Interviewer: The target is the SAV-6107-like HEPN domain-containing protein from Rhodothermus.

Target sequence: MEAVVQDRTTEARKLLAAALEELQQARRALEAQPTDYRSLLDHTLKALKAAFRGFLTWHDVPVPEDATLRLMARPCTDLASSLRLYFDLLLPLEAEAPSLLQKDALSVNERERIRNAYFTARNAIATVLSELPATLHPTA

Starting minibinder: LDELLKFLDPDQRAFFIKNFPEFDSSTLKLFQEKIKNAKDEKEREEIKKRFRSYVNGMEFLINQ

Predicted structure:
């Protein structure tokens, strides 16, 4: 019976769709006037986590629902070396995120780092999709 | 850069050129190195396929 393969394919597709929804929310936060940097950071990290969980789920690598980018870095890069670049760029931001989310005011540099993380995440998710069968890609 | 462009069909090439600042330079450099270091034509075709898929993904996400 192929029910197990269908279950993880369905779950991976759901996680990738969730990643795209989170990325849309991040984009809305970026375009807000003024830019909503807390939402931008939060949705960007959620998008990345959903995308990488979807990637690992399709590869039948178990991950906790609350897995961090740090936890997923090694299994993701072992499966697709192209992803190492994005973990190298994004892990420092994930580590700093609890502090950044609690601040009343962000510096110019902090705001630029959050903006850059959104554009990096878009590229990372496109790369994740390029490493997966087209049947997993969300459709319109 | 010219080498990457020849892996794209005309519509993808137009999109890539128009939206070039949206593409991560480190990612593009990685594809260029993979093409340069490809062992044979089979490996080159796999890199071509993945690059086209990456550009398709970027188009979807930018137009989302």

Designer: All structures and outcomes here come from computer prediction, and none is measured.

Interviewer: What does F60M do in the first trial?

Designer: It is predicted to boost binding greatly and becomes the incumbent, the design that later edits build on. In binder helix 4, Met60 rests against target Leu20 as Phe60 did, and binder Leu61 now reaches Leu20 too. A flexible methionine may let both side chains settle better than a rigid ring allows.

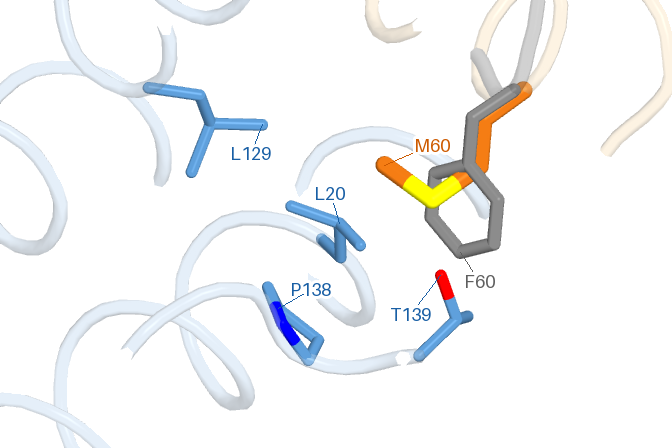
F60M, with the old side chain gray, the new one orange, and target Leu20, Leu129, Pro138 and Thr139 blue. Only one of the repeated predictions is pictured each time, with dashes for its possible hydrogen bonds; only those that persist from model to model count as bonds in the text.

Interviewer: What about R50E, in the same helix?

Designer: It scores far below the incumbent. Binder Arg50 forms a salt bridge with target Glu131, and with glutamate there the binder cannot be placed reliably. Turning an attractive pair into two negative charges is the likely cause.

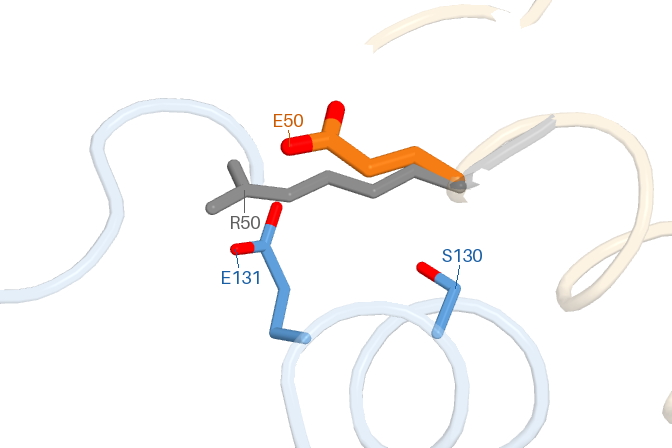
R50E laid onto the earlier design's pose, beside target Ser130 and Glu131.

Interviewer: And E22H, in binder helix 2?

Designer: It comes out about level, so Glu22 stays. Histidine replaces the salt bridge to target Arg122 with a hydrogen bond and keeps the backbone hydrogen bond to target Asn123. This charge pair appears dispensable.

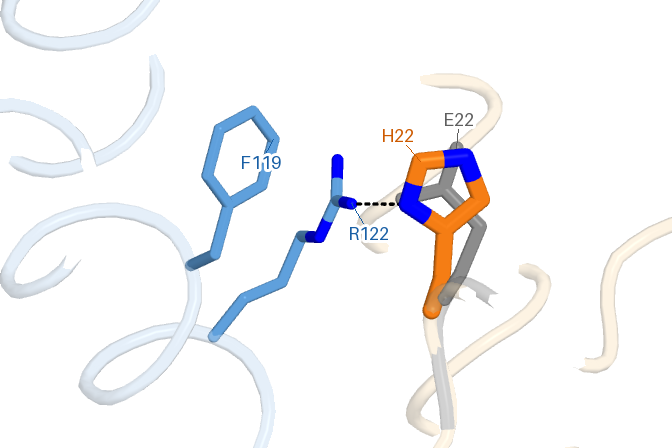
E22H beside target Phe119 and Arg122.

Interviewer: How does R50Q fare?

Designer: It is predicted to impair binding severely. Neutral glutamine cannot reproduce the salt bridge to target Glu131, and the binding arrangement becomes uncertain. Merely avoiding repulsion seems insufficient here.

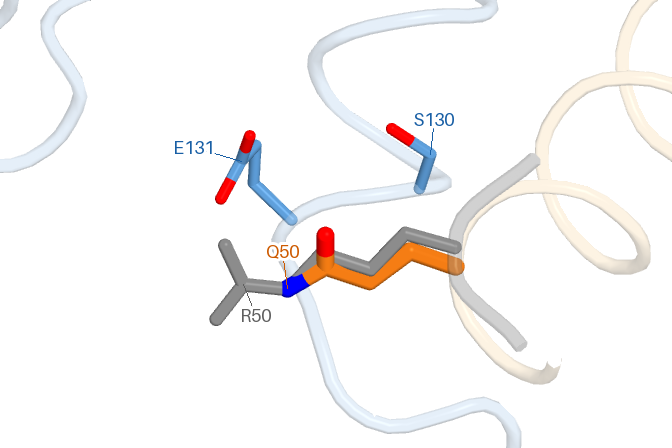
R50Q near target Ser130 and Glu131.

Interviewer: What happens with an aromatic ring there, R50Y?

Designer: It comes out far behind in the prediction, and the binder keeps Arg50. Tyrosine offers bulk but no positive charge for target Glu131, and again no trustworthy complex emerges.

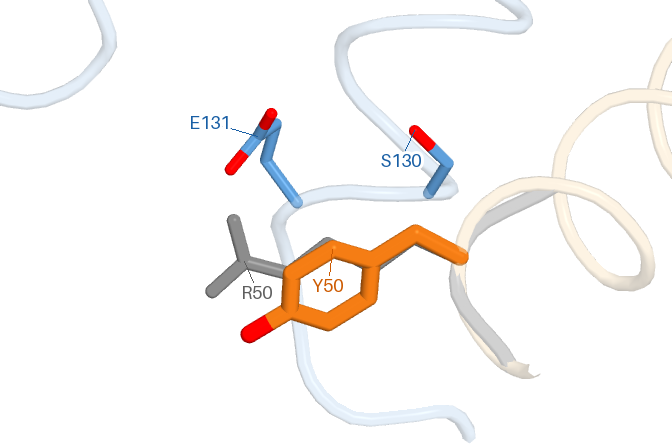
R50Y superimposed on the earlier design's pose, with target Ser130 and Glu131.

Interviewer: How does Y54F+M60L+L61G turn out?

Designer: It scores below the incumbent. Binder Phe54 loses tyrosine's hydrogen bond to target Asn123 but touches Ala126 and Thr127, while binder Leu60 meets target Leu20 and Ala140. Gly61 gives up nearly all of leucine's packing against target Leu20, Leu23, Arg122, Ile125 and Ala126. Emptying that patch is a plausible cost, though the trial does not separate the three edits.

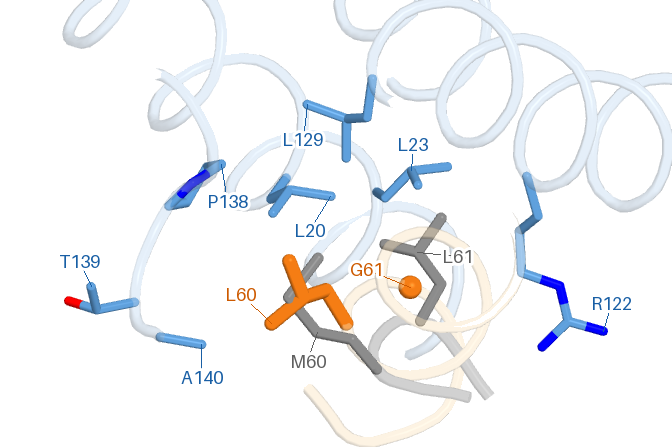
M60L+L61G, with target residues including Leu20, Leu23, Arg122 and Ala140.

Interviewer: What does D24Q do in the loop before binder helix 3?

Designer: It is predicted to improve binding and is carried forward. Binder Gln24 keeps aspartate's packing and backbone hydrogen bond with target Asn123, and also lies against target Tyr86. The longer, uncharged side chain probably suits that aromatic neighbor better.

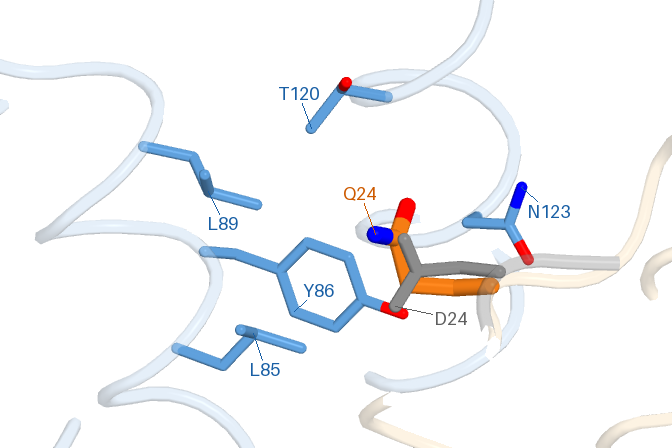
D24Q among target Leu85, Tyr86, Leu89, Thr120 and Asn123.

Interviewer: What about E22Y+Q24D+R50Q?

Designer: The combination is predicted to diminish binding and is dropped. Binder Tyr22 loses the salt bridge to target Arg122, and binder Asp24 no longer reaches target Tyr86. Binder Gln50 trades its salt bridge for hydrogen bonds to target Ser130 and Glu131. Meanwhile binder Lys34 pairs with Glu131, which may explain why the setback is smaller than with R50Q alone.

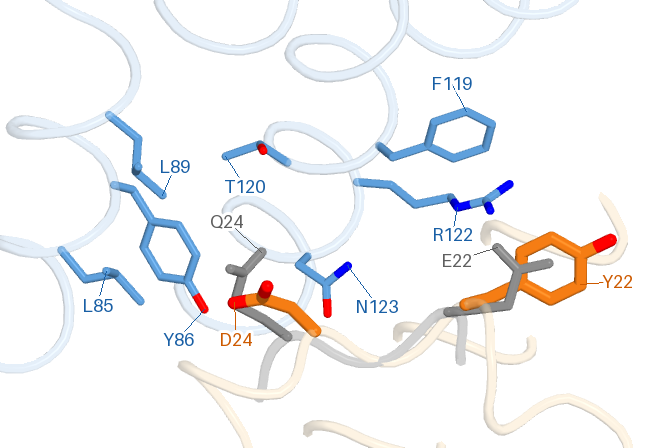
E22Y+Q24D, with target residues including Tyr86, Arg122 and Asn123.

Interviewer: And K34R, in binder helix 3?

Designer: It comes out behind in the prediction. Binder Lys34 only grazes target Ser82 and Glu131, whereas arginine makes a salt bridge with Glu131. Elsewhere, binder Gln24 leaves target Tyr86 and hydrogen bonds to Thr120. That rearrangement may outweigh the added bridge, but the contacts do not settle it.

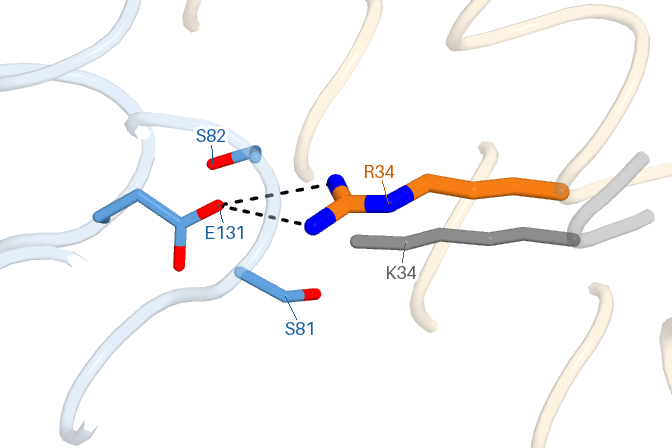
K34R beside target Ser81, Ser82 and Glu131.

Interviewer: How does S26G+I47V+R50K compare?

Designer: It scores above the incumbent, and all three edits are kept. Binder Lys50 preserves the salt bridge to target Glu131 and also packs against it. Binder Gly26 loses most of serine's contact with target Leu85, and position 47 has no lasting target contact before or after. Lysine may fit well, but no single edit can take the credit.

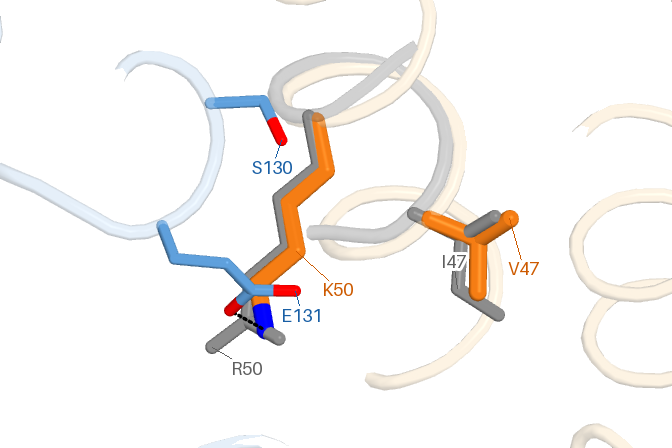
I47V+R50K, with target Ser130 and Glu131.

Interviewer: What comes of K6E+K29A+L30I?

Designer: Predicted binding is about unchanged, so the incumbent stands. Binder positions 6 and 29, in helices 1 and 3, make no consistent target contact in either form. Binder Ile30 sits more fully against target Ser82 than leucine does, with no evident net benefit.

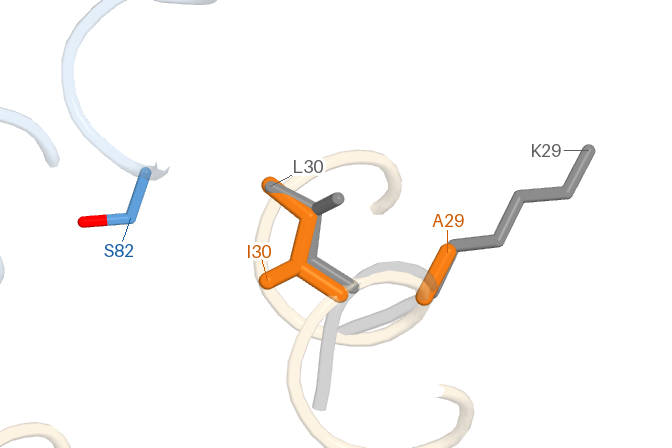
K29A+L30I, with target Ser82.

Interviewer: What about E22Q?

Designer: It scores roughly level and is not adopted. Binder Gln22 hydrogen bonds to target Arg122 in place of the salt bridge, and the backbone bond to target Asn123 persists. As with histidine, a polar partner seems enough.

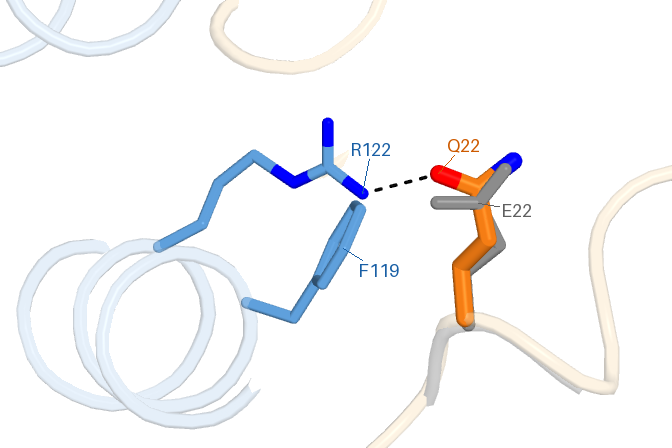
E22Q next to target Phe119 and Arg122.

Interviewer: How does K34R fare on the present incumbent?

Designer: This time it ties in the prediction, and Lys34 stays. Where lysine only brushes target Ser81, arginine hydrogen bonds to it and bridges to target Glu131. Binder Gln24 and Leu30 also gain packing with target Leu85 and Ser82, respectively. The contacts do not explain why these additions bring no gain.

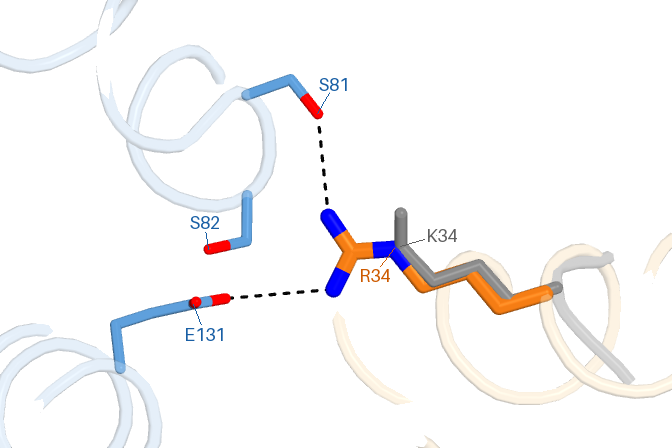
K34R with target Ser81, Ser82 and Glu131.

Interviewer: And K50Y?

Designer: It is predicted to diminish binding sharply. The binder loses both the packing and the salt bridge with target Glu131, and Tyr50 hardly reaches target Ser130. This again suggests that the position needs positive charge more than size.

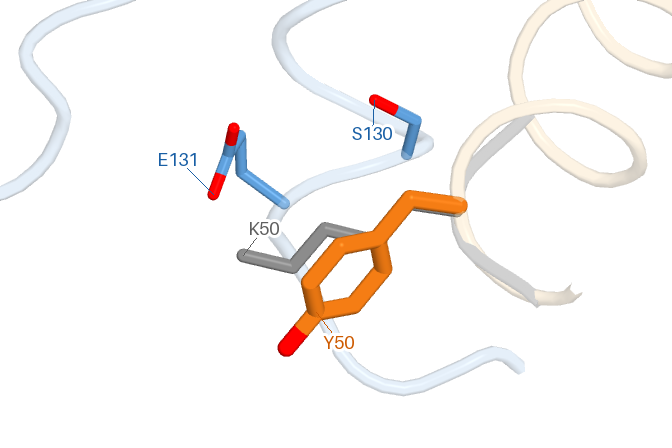
K50Y beside target Ser130 and Glu131.

Interviewer: What does F7L+E22Q+K34R do?

Designer: It comes out about even, leaving the incumbent in place. Binder position 7, in helix 1, stays off the interface. Binder Gln22 swaps the salt bridge to target Arg122 for a hydrogen bond, Arg34 bridges to target Glu131, and Leu30 settles against target Ser82. The result agrees with the separate E22Q and K34R trials on this incumbent.

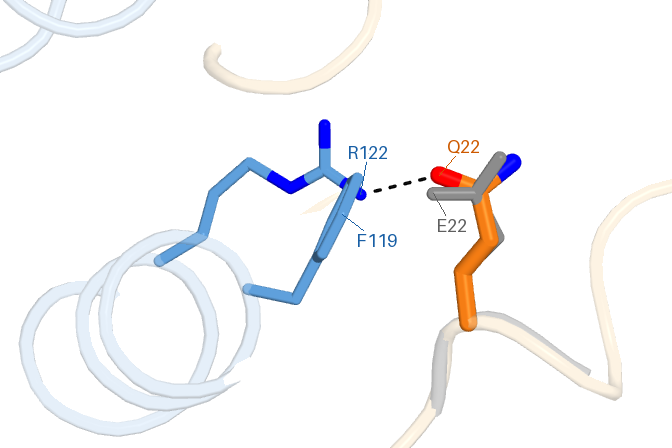
E22Q with target Phe119 and Arg122.

Interviewer: What about G57S, in binder helix 4?

Designer: It makes no clear difference to predicted binding, so Gly57 remains. Glycine just skims target Ala126, while serine rests against Ala126 and Leu129. There appears to be room for a small side chain, but little reward for this one.

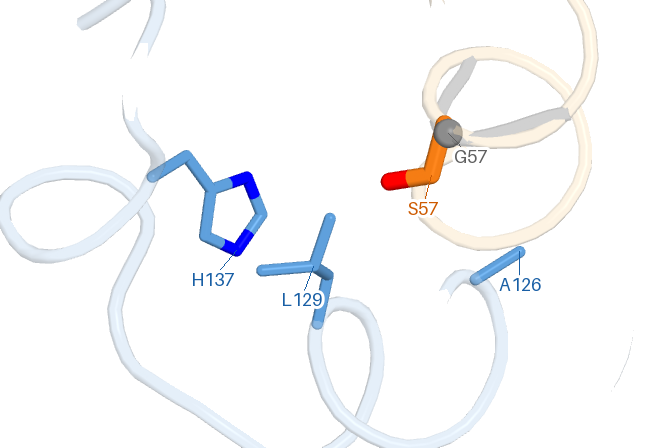
G57S near target Ala126, Leu129 and His137.

Interviewer: And L61D?

Designer: It scores far below the incumbent. Binder Leu61 nestles among target Leu20, Leu23, Arg122, Ile125 and Ala126, and with aspartate the prediction finds no dependable placement. A short, charged side chain is probably costly to bury in this largely nonpolar patch.

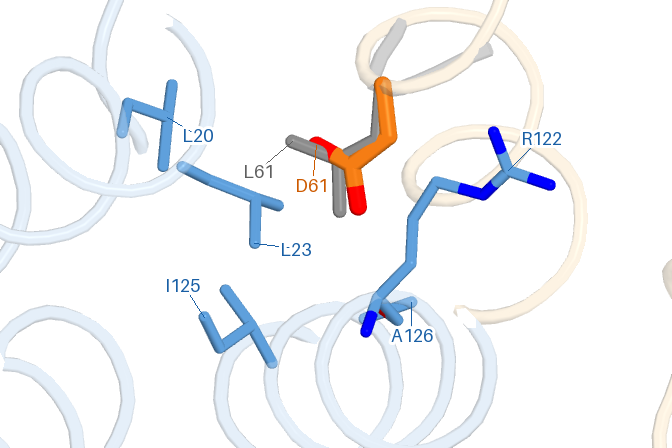
L61D laid onto the earlier design's pose, with target Leu20, Leu23, Arg122, Ile125 and Ala126.

Interviewer: Which design is best overall?

Designer: The one carrying D24Q+S26G+I47V+R50K+F60M. It comes out far ahead of the start in the prediction, with a confidently modelled interface.

Final sequence: LDELLKFLDPDQRAFFIKNFPEFQSGTLKLFQEKIKNAKDEKEREEVKKKFRSYVNGMEMLINQ

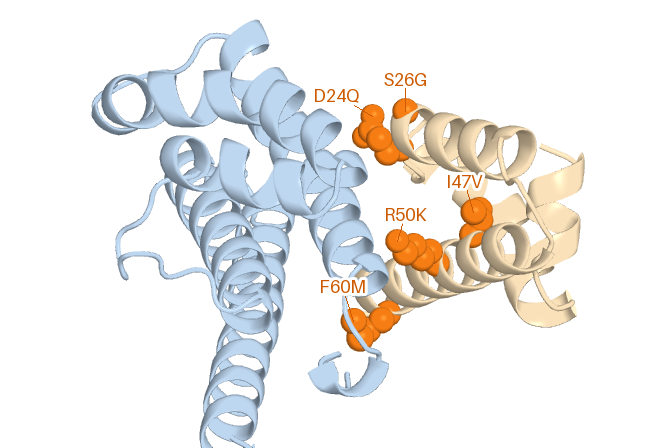
The whole final complex, with the target pale blue, the binder pale orange and side chains that differ from the start as orange spheres.

Interviewer: What does this target want from a binder?

Designer: The predictions favor two anchors on binder helix 4: a positive side chain at position 50, lysine or arginine, facing target Glu131, and a hydrophobic leucine at 61 filling the patch around target Leu23 and Ile125. They also prefer methionine to phenylalanine at binder position 60, against target Leu20, and glutamine to aspartate at binder position 24, reaching target Tyr86. At binder position 22, glutamate, glutamine and histidine all serve as partners for target Arg122.

Other modelled contacts support these, though none is tested alone. Binder Thr27 and Tyr54 hydrogen bond to target Tyr86 and Asn123, respectively, binder Met58 covers target Asn123 and Ala126, and binder Ile62 and Gln64 make backbone hydrogen bonds with target Arg27.

The predictions argue against acidic or uncharged replacements at binder position 50, and against aspartate, and probably glycine, at 61. They give no reward for simply adding contacts, whether through serine at 57 or a second salt bridge to target Glu131 from arginine at 34.